Scientist: The target is a bacterial metallopeptidase family protein: MIISRSVFERLVVQALDDLPEEFLAALDNVDVVIEREPTREQRLAAGVGGGTLFGLYEGVPQTEREGYGFVLPDKITIFKGPIMRYARTHAEIREIVRDTVIHELAHHFGISDERLRELGRY

The starting binder is a nanobody: QVQLQESGGGLVQPGGSLRLSCAASGFVFVFFPMSWVRQAPGEGREWVSSISRKGRNKYYADSVKGRFTIARDNVKNTLYLLMDSLKSDDTAVYYCARYESSTGTFSWGQGTQVTVSS

The two are predicted to dock like this:
């Protein structure tokens, strides 16, 4: 399936709006970024080797902050290319985005495997 | 092609109020926390306020706490700053800003002038 960036963006919005509340709260001060492909550095940071990477949570380095006196947001990147190569329908895109965001947030914020199994994401 | 357009500035007396608006386009507004930043003549830019993606968390510089209120409307893609009890020290160009965590930089609007004088 080939879809425009704007259609993909709408599917991402819909997937994020369907997150359980604890994940919506965890995502509130986090930038959501869409990129076509992960960089080599992003793949290395994720530890995926030659595997598929749908998304990645990354902290913002403190040394890059401009001295504005507040904590800058972290980011979660969603990789359109990998997702589009795997998904066959709009519903599958939303499901992959939702599951990816849940797992990235759970890894970063320490949400238990038991809680993930309750949500059917593990 | 991030586009941010500020409005609502003007000349106001000390103790007065203004509401600033920022129309956002060229990006998915709800994906990003947003900020207001100001710059007085001959000075660097000073952070004023920030608001999280859904508006659950709002942050203020000490110099404006209790006087300024940040808000956002994610349906209209608009950021607001309600400024009350304005002082001469609040005179500045006010910018709507989006932090880009991928590059460590801000995207800015053209700014709107706020002038507080008798």
């Amino acid at each position: 399936m080939i879809i425009s960036r704007s259609v993909f963006e709408r599917l991402v919005v819909q997937a994020l709006d369907d997150l359980p509340e604890e994940f919506l709260a965890a995502l509130d001060n986090v930038d959501v970024v869409i990129e076509r492909e992960p960089t080599r550095e992003q793949r290395l940071a994720a530890g995926v080797g030659g595997g598929t990477l749908f998304g990645l949570y990354e902290g913002v380095p403190q040394t890059e902050r401009e001295g504005y006196g507040f904590v800058l947001p972290d980011k979660i990147t969603i990789f359109k290319g990998p997702i589009m190569r795997y998904a066959r329908t709009h519903a599958e895109i939303r499901e992959i985005v939702r599951d990816t965001v849940i797992h990235e947030l759970a890894h970063h914020f320490g949400i238990s495997d038991e809680r993930l199994r309750e949500l059917g994401r593990y | 092609q991030v586009q941010l357009q500020e409005s609502g500035g003007g000349l106001v007396q000390p103790g007065g109020s203004l509401r600033l608006s920022c129309a956002a386009s060229g990006f998915v507004f709800v994906f990003f926390p947003m900020s207001w930043v100001r710059q007085a003549p001959g000075e660097g830019r000073e952070w004023v306020s920030s608001i999280s993606r859904k508006g659950r968390n709002k942050y203020y510089a000490d110099s404006v706490k209790g006087r300024f209120t940040i808000a956002r409307d994610n349906v209209k893609n608009t950021l607001y700053l309600l400024m009350d009890s304005l002082k001469s020290d609040d005179t500045a160009v006010y910018y709507c800003a989006r932090y880009e965590s991928s590059t460590g930089t801000f995207s800015w609007g053209q700014g709107t002038q706020v002038t507080v004088s008798s």

Where do they meet?

Colleague: The binder's CDR1 loop lies against a hydrophobic patch formed by target V12, V13, V32 and I34. CDR2 faces acidic target residues D17, E21 and D28, while CDR3 and the framework meet the target stretch from Y68 to K75. Numbering is sequential along each chain, without an antibody scheme. All structures and effects on binding here are computed predictions, presumably reasonable guesses but not measurements.

Scientist: The first trial changes S to I at position 101, in CDR3. What happens?

Colleague: The serine hydrogen bonds to target D31 and touches K75. With isoleucine, predicted binding is stronger. It gives up those bonds but contacts target V60, P73, D74 and K75, so broader packing probably compensates. This design becomes the template, the best so far, on which the next change is made.

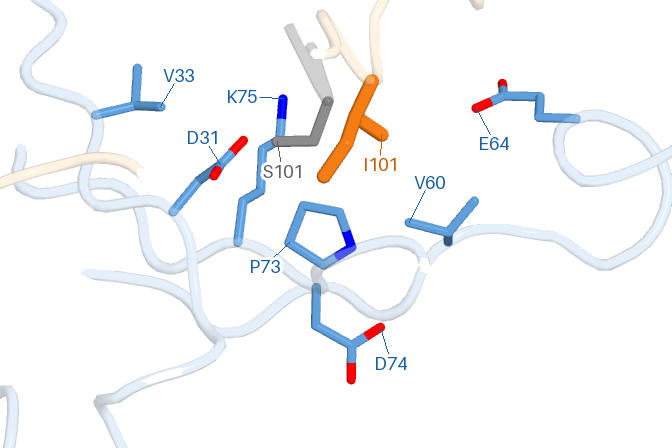
S to I at position 101, with the old side chain gray, the new one orange and target residues, including D31, V60 and K75, blue. Dashes in these pictures mark polar contacts in a single prediction; a bond that most other predictions lack is treated as absent in the text.

Scientist: What about Y to R at position 99, also in CDR3?

Colleague: The tyrosine rests against target Y68 and L72. Arginine scores far below the template. No reliable complex emerges, so I can only infer that a flexible, charged side chain suits those hydrophobic neighbors poorly.

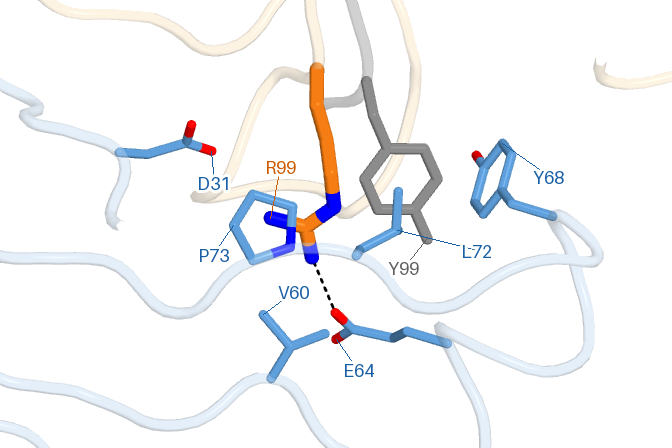
Y to R at position 99, near target Y68, L72 and P73.

Scientist: And F to L at position 31, in CDR1?

Colleague: The phenylalanine contacts target V12, V13, L16, V32 and I34, and its backbone pairs with that of V32. Predicted binding is far weaker, and the binder cannot be placed with confidence. Leucine is hydrophobic too, but may be too small to cover the patch.

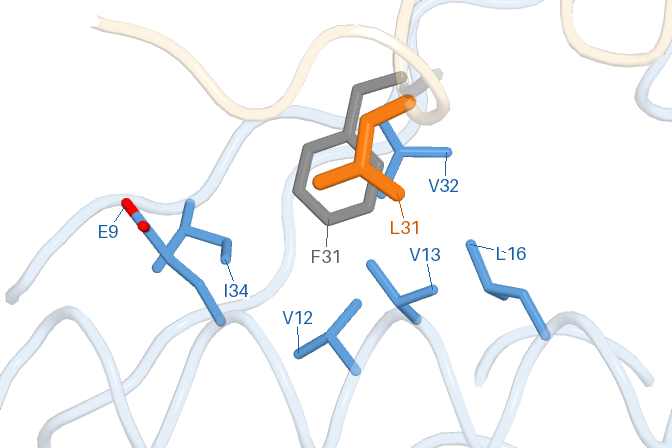
F to L at position 31, near target V12, V13, V32 and I34.

Scientist: How does P to M at position 33, in the same loop, fare?

Colleague: The proline touches target N29, D31 and P73. Methionine is predicted to improve binding greatly, and it joins the template. Its backbone hydrogen bonds to target D31, and its side chain meets V71 and P73. Proline lacks a backbone NH, so replacing it plausibly enables that bond. Binder F32 also gains contact with target V33, and binder R53 bonds to the target V30 backbone.

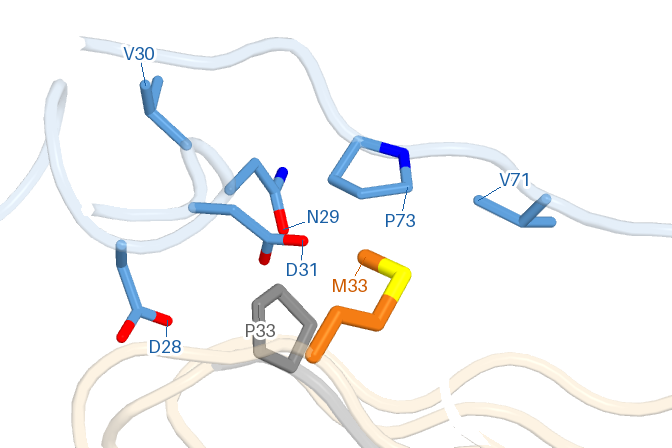
P to M at position 33, near target D31, V71 and P73.

Scientist: Next come M to L at position 33 and, in CDR2, R to Q at position 56 and Y to F at position 59.

Colleague: The methionine touches target V71 and P73, the arginine forms a salt bridge with target E21, and the tyrosine hydrogen bonds to target N29. The combination scores below the template. Leucine keeps the backbone bond but misses V71, and the E21 and N29 interactions disappear. Any of these losses could contribute.

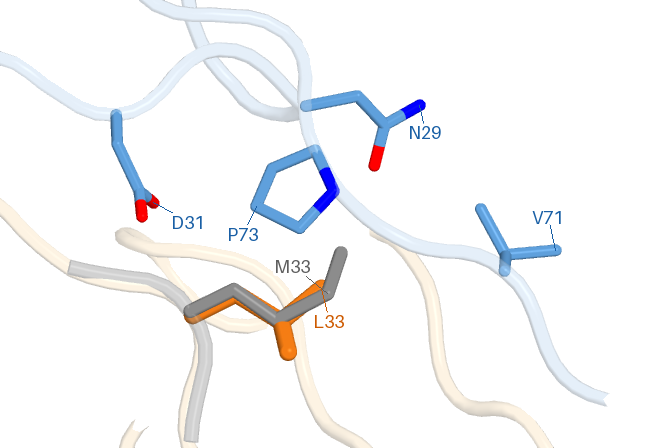
M to L at position 33, near target D31, V71 and P73.

Scientist: What of F to L at position 31, K to R at position 54 and S to T at position 102?

Colleague: Binder F31 covers the hydrophobic patch, K54 engages target D17 and D28, and S102 grazes target K75. Predicted binding is much weaker. Leucine loses target V12 and I34, arginine keeps the D17 salt bridge without the backbone bond to D28, and threonine alters little. Given its earlier result alone, leucine is the likeliest cause.

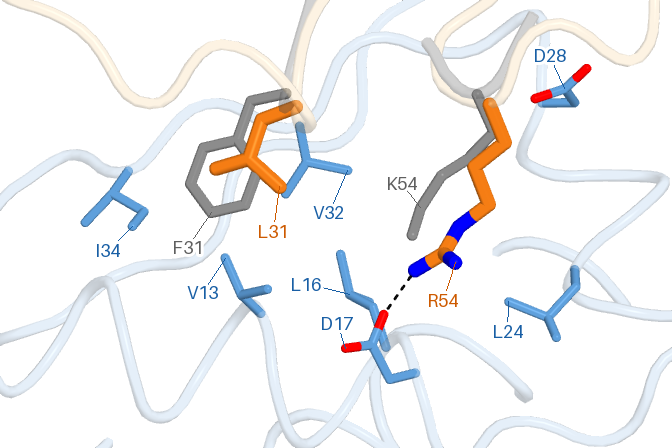
F to L at position 31 and K to R at position 54, near target V13, D17 and V32.

Scientist: Suppose the changes are S to R at position 50, K to Y at position 54 and S to R at position 102.

Colleague: The serines lightly brush target V71 and K75, respectively, and the lysine pairs with target D17. This is predicted to impair binding severely. Binder R50 bonds to the target V71 backbone and binder R102 pairs with target E35, while the tyrosine lies against target L24 and D28. Losing the D17 salt bridge or accommodating bulkier residues may outweigh the new contacts.

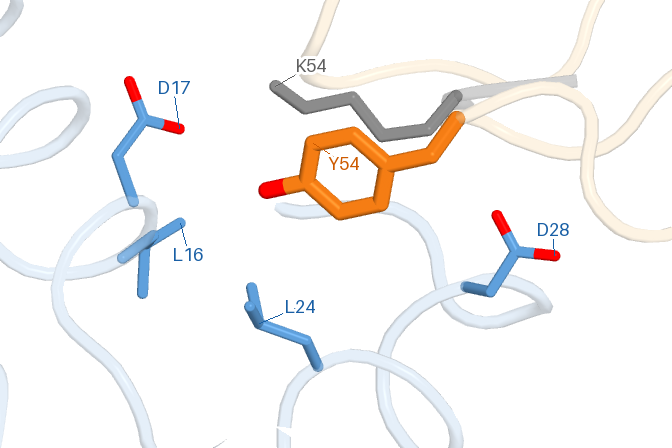
K to Y at position 54, near target D17, L24 and D28.

Scientist: What does F to W at position 31 do?

Colleague: The phenylalanine sits among target V12, V13, V32 and I34. Tryptophan scores far below it. All those contacts persist and target E9 is added, though binder F106 loses target F70, so the contacts hardly explain the drop. Taken with leucine, it suggests that the patch prefers phenylalanine's particular size and shape.

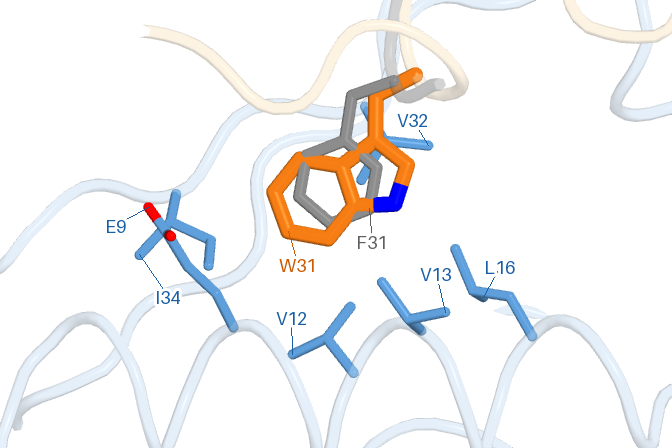
F to W at position 31, near target E9, V12, V13 and I34.

Scientist: And Y to V at position 59?

Colleague: The tyrosine bonds to target N29 and leans on V71. Predicted binding is about the same, so the template stays. Valine makes no lasting target contact, suggesting that the tyrosine's interactions add little.

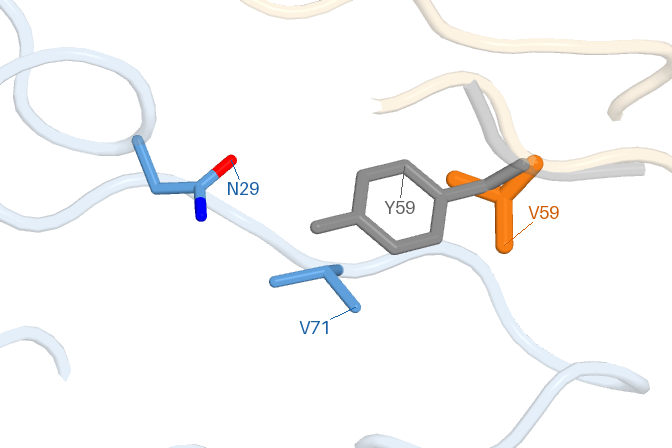
Y to V at position 59, near target N29 and V71.

Scientist: How about Y to T at position 59?

Colleague: Against the same tyrosine, with its target N29 and V71 contacts, threonine scores about level and is not kept. It also makes no steady contact, although binder N57 picks up a bond to N29. This position appears tolerant.

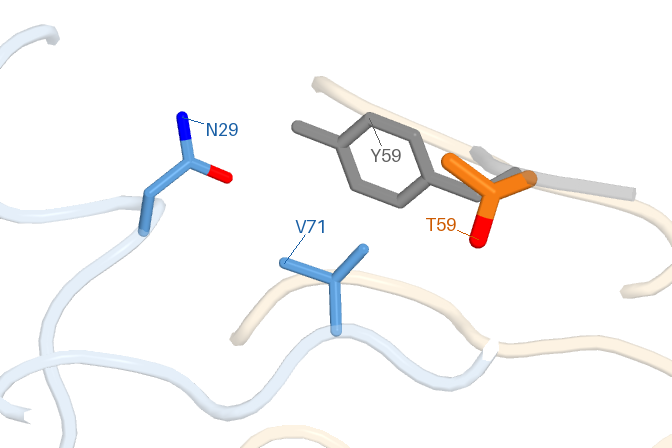
Y to T at position 59, near target N29 and V71.

Scientist: Back in CDR3, what follows from S to G at position 102?

Colleague: The serine only skims target K75. Glycine leaves predicted binding essentially unchanged, and the template stands. It skims K75 too, so the serine hydroxyl probably contributes little.

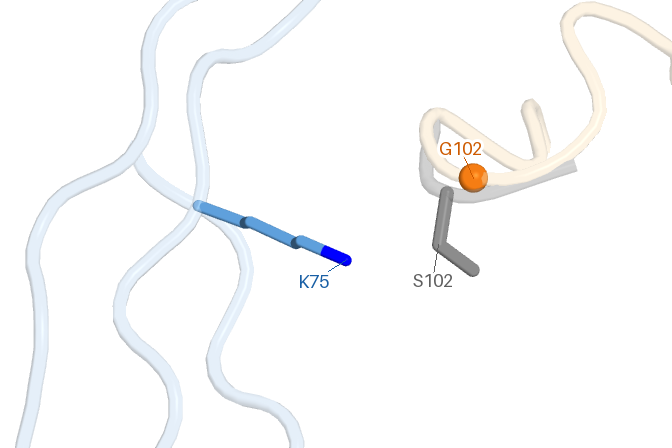
S to G at position 102, near target K75.

Scientist: Now take S to N at position 52, R to H at position 53 and Y to Q at position 59.

Colleague: The serine bonds to target D28, the arginine to the backbone of target L27, D28 and V30, and the tyrosine to target N29. Predicted binding is far weaker. The replacements make plenty of hydrogen bonds, including histidine's to target D31, but the L27 bond disappears, binder F31 loses target I34, and binder R56 loses its backbone bond to D28. The new network may shift the binder, though no single change can be blamed.

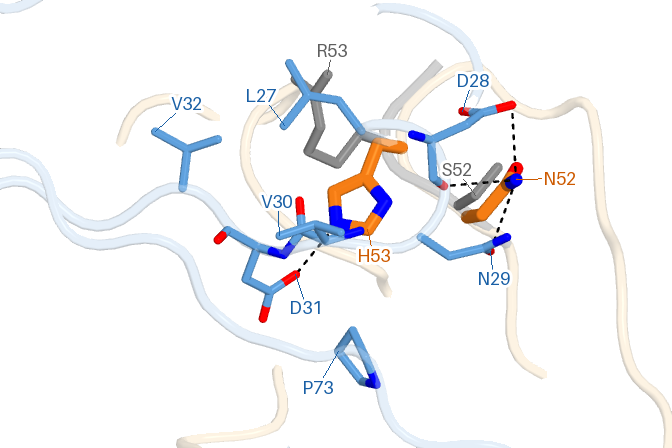
R to H at position 53 and S to N at position 52, near target L27 through V32.

Scientist: What about R to K at position 53 alone?

Colleague: The arginine bonds to that target backbone stretch and rests against L27. Lysine scores on a par with it and is not adopted. The bonds to target L27, D28 and V30 survive, so a long, positive hydrogen bond donor seems sufficient.

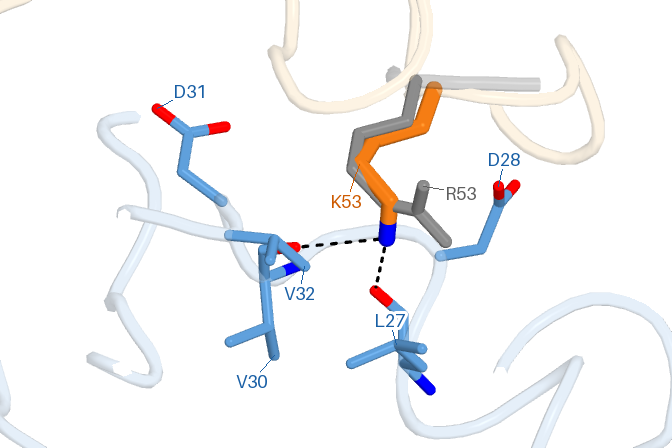
R to K at position 53, near target L27, D28 and V30.

Scientist: This trial combines I to S at position 101, S to D at position 102 and T to G at position 105.

Colleague: The isoleucine touches target V60 and K75, the serine grazes K75, and the threonine has no stable contact. Together the changes are predicted to improve binding, and all enter the template. The restored S101 hydrogen bonds to target K75, while binder D102 and G105 just brush target K75 and Y68, respectively. Aspartate might attract the lysine, though no salt bridge appears. Since isoleucine beats serine earlier, the preference at 101 may depend on its surroundings.

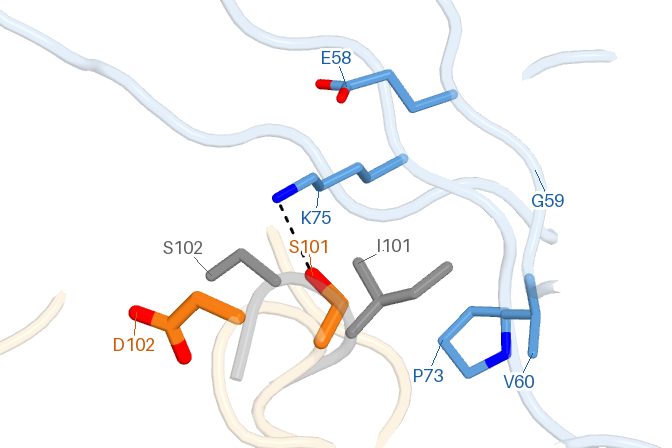
I to S at position 101 and S to D at position 102, near target V60 and K75.

Scientist: How does R to H at position 56 compare?

Colleague: The arginine pairs with target E21 and touches L24, A25 and D28. Predicted binding holds about steady, and arginine stays. Histidine retains only the packing and backbone bond with D28, so the E21 salt bridge looks dispensable.

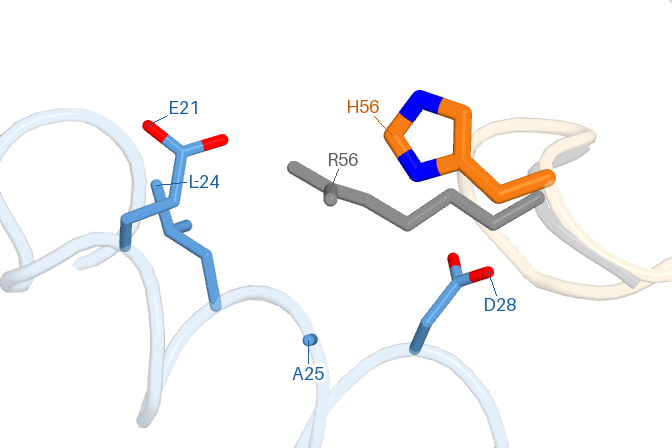
R to H at position 56, near target E21, L24 and D28.

Scientist: And V to Y at position 28, M to W at position 33 and S to R at position 52?

Colleague: The valine touches target E9, the methionine target D31, V71 and P73, and the serine target D28. This design scores far below the template and has no dependable bound arrangement. Every replacement is larger, so crowding is plausible, but I cannot say where.

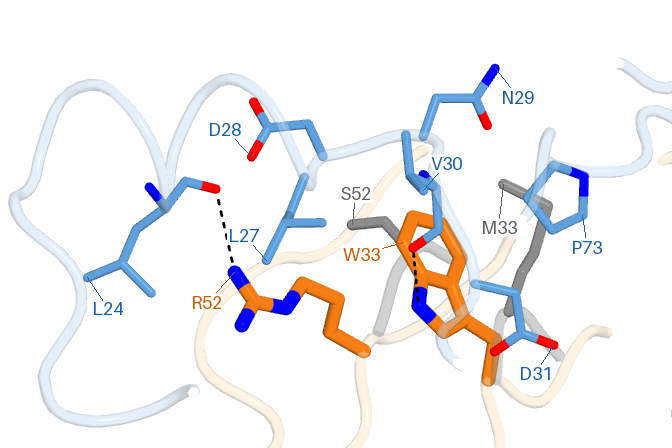
M to W at position 33 and S to R at position 52, near target D28, D31 and P73.

Scientist: What happens with F to H at position 32?

Colleague: The phenylalanine lies against target D31 and V33. The two designs score alike, so the template is retained. Histidine keeps D31 but loses V33, suggesting that the latter contact is minor.

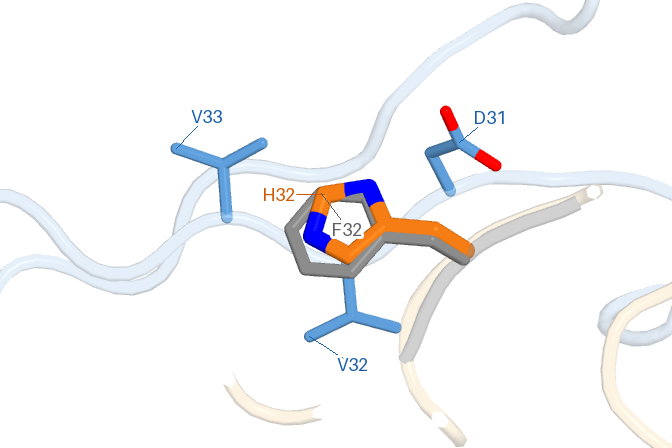
F to H at position 32, near target D31 and V33.

Scientist: And G to T at position 105?

Colleague: The glycine makes only glancing contact with target Y68. Predicted binding is much the same, and glycine remains. Threonine's contact is equally faint. The earlier CDR3 gain therefore probably comes from position 101, 102 or both.

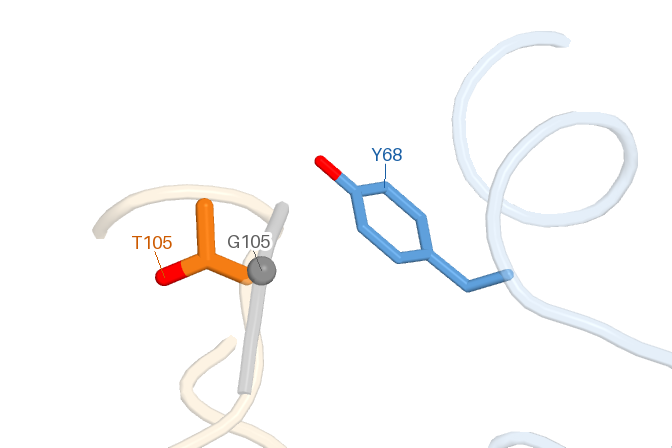
G to T at position 105, near target Y68.

Scientist: What about F to L at position 31, M to G at position 33 and T to S at position 103?

Colleague: The phenylalanine covers the hydrophobic patch, the methionine reaches target V71 and P73, and the threonine has no regular partner. Predicted binding is weaker. Leucine again loses target V12 and I34, glycine keeps only the backbone bond to target D31, and serine stays unengaged. Reduced packing is the likely cause, though the contacts do not explain why the drop is smaller than in other trials with L31.

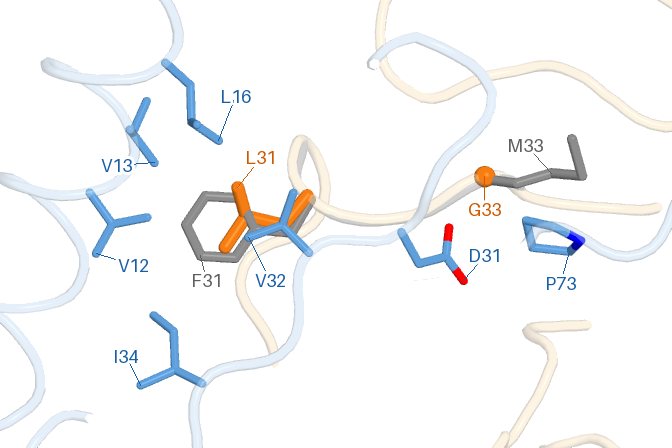
F to L at position 31 and M to G at position 33, near target V13, D31, I34 and P73.

Scientist: Which design is best overall?

Colleague: The current template, which scores far above the start: QVQLQESGGGLVQPGGSLRLSCAASGFVFVFFMMSWVRQAPGEGREWVSSISRKGRNKYYADSVKGRFTIARDNVKNTLYLLMDSLKSDDTAVYYCARYESDTGGFSWGQGTQVTVSS

It carries P to M at position 33, S to D at position 102 and T to G at position 105, and its interface is predicted with confidence.

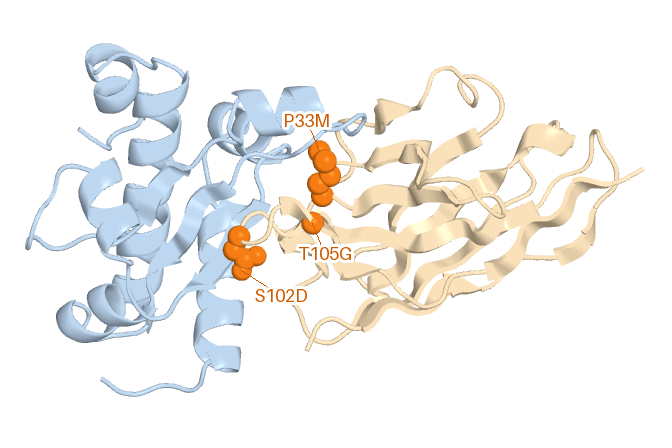
The final complex, with the target pale blue, the binder pale orange and side chains that differ from the start as orange spheres.

Scientist: So what does this target want from a binder?

Colleague: In CDR1, the predictions favor phenylalanine at 31 on the hydrophobic patch, and methionine at 33, bonding through its backbone to target D31 while reaching V71 and P73. In CDR2, they favor arginine or lysine at 53 against the target backbone. A small polar S52 beside target D28 and a positive K54 beside target D17 also look worth keeping, though that evidence comes from combined changes. In CDR3, they favor tyrosine at 99, contacting target E64, L72 and P73, and the pairing of S101 with D102 near target K75.

Binder positions 32, 56, 59 and 105 tolerate the single changes tried. The predictions argue against leucine or tryptophan at 31, arginine at 99, and several bulky replacements at once. Extra polar contacts do not by themselves bring stronger predicted binding.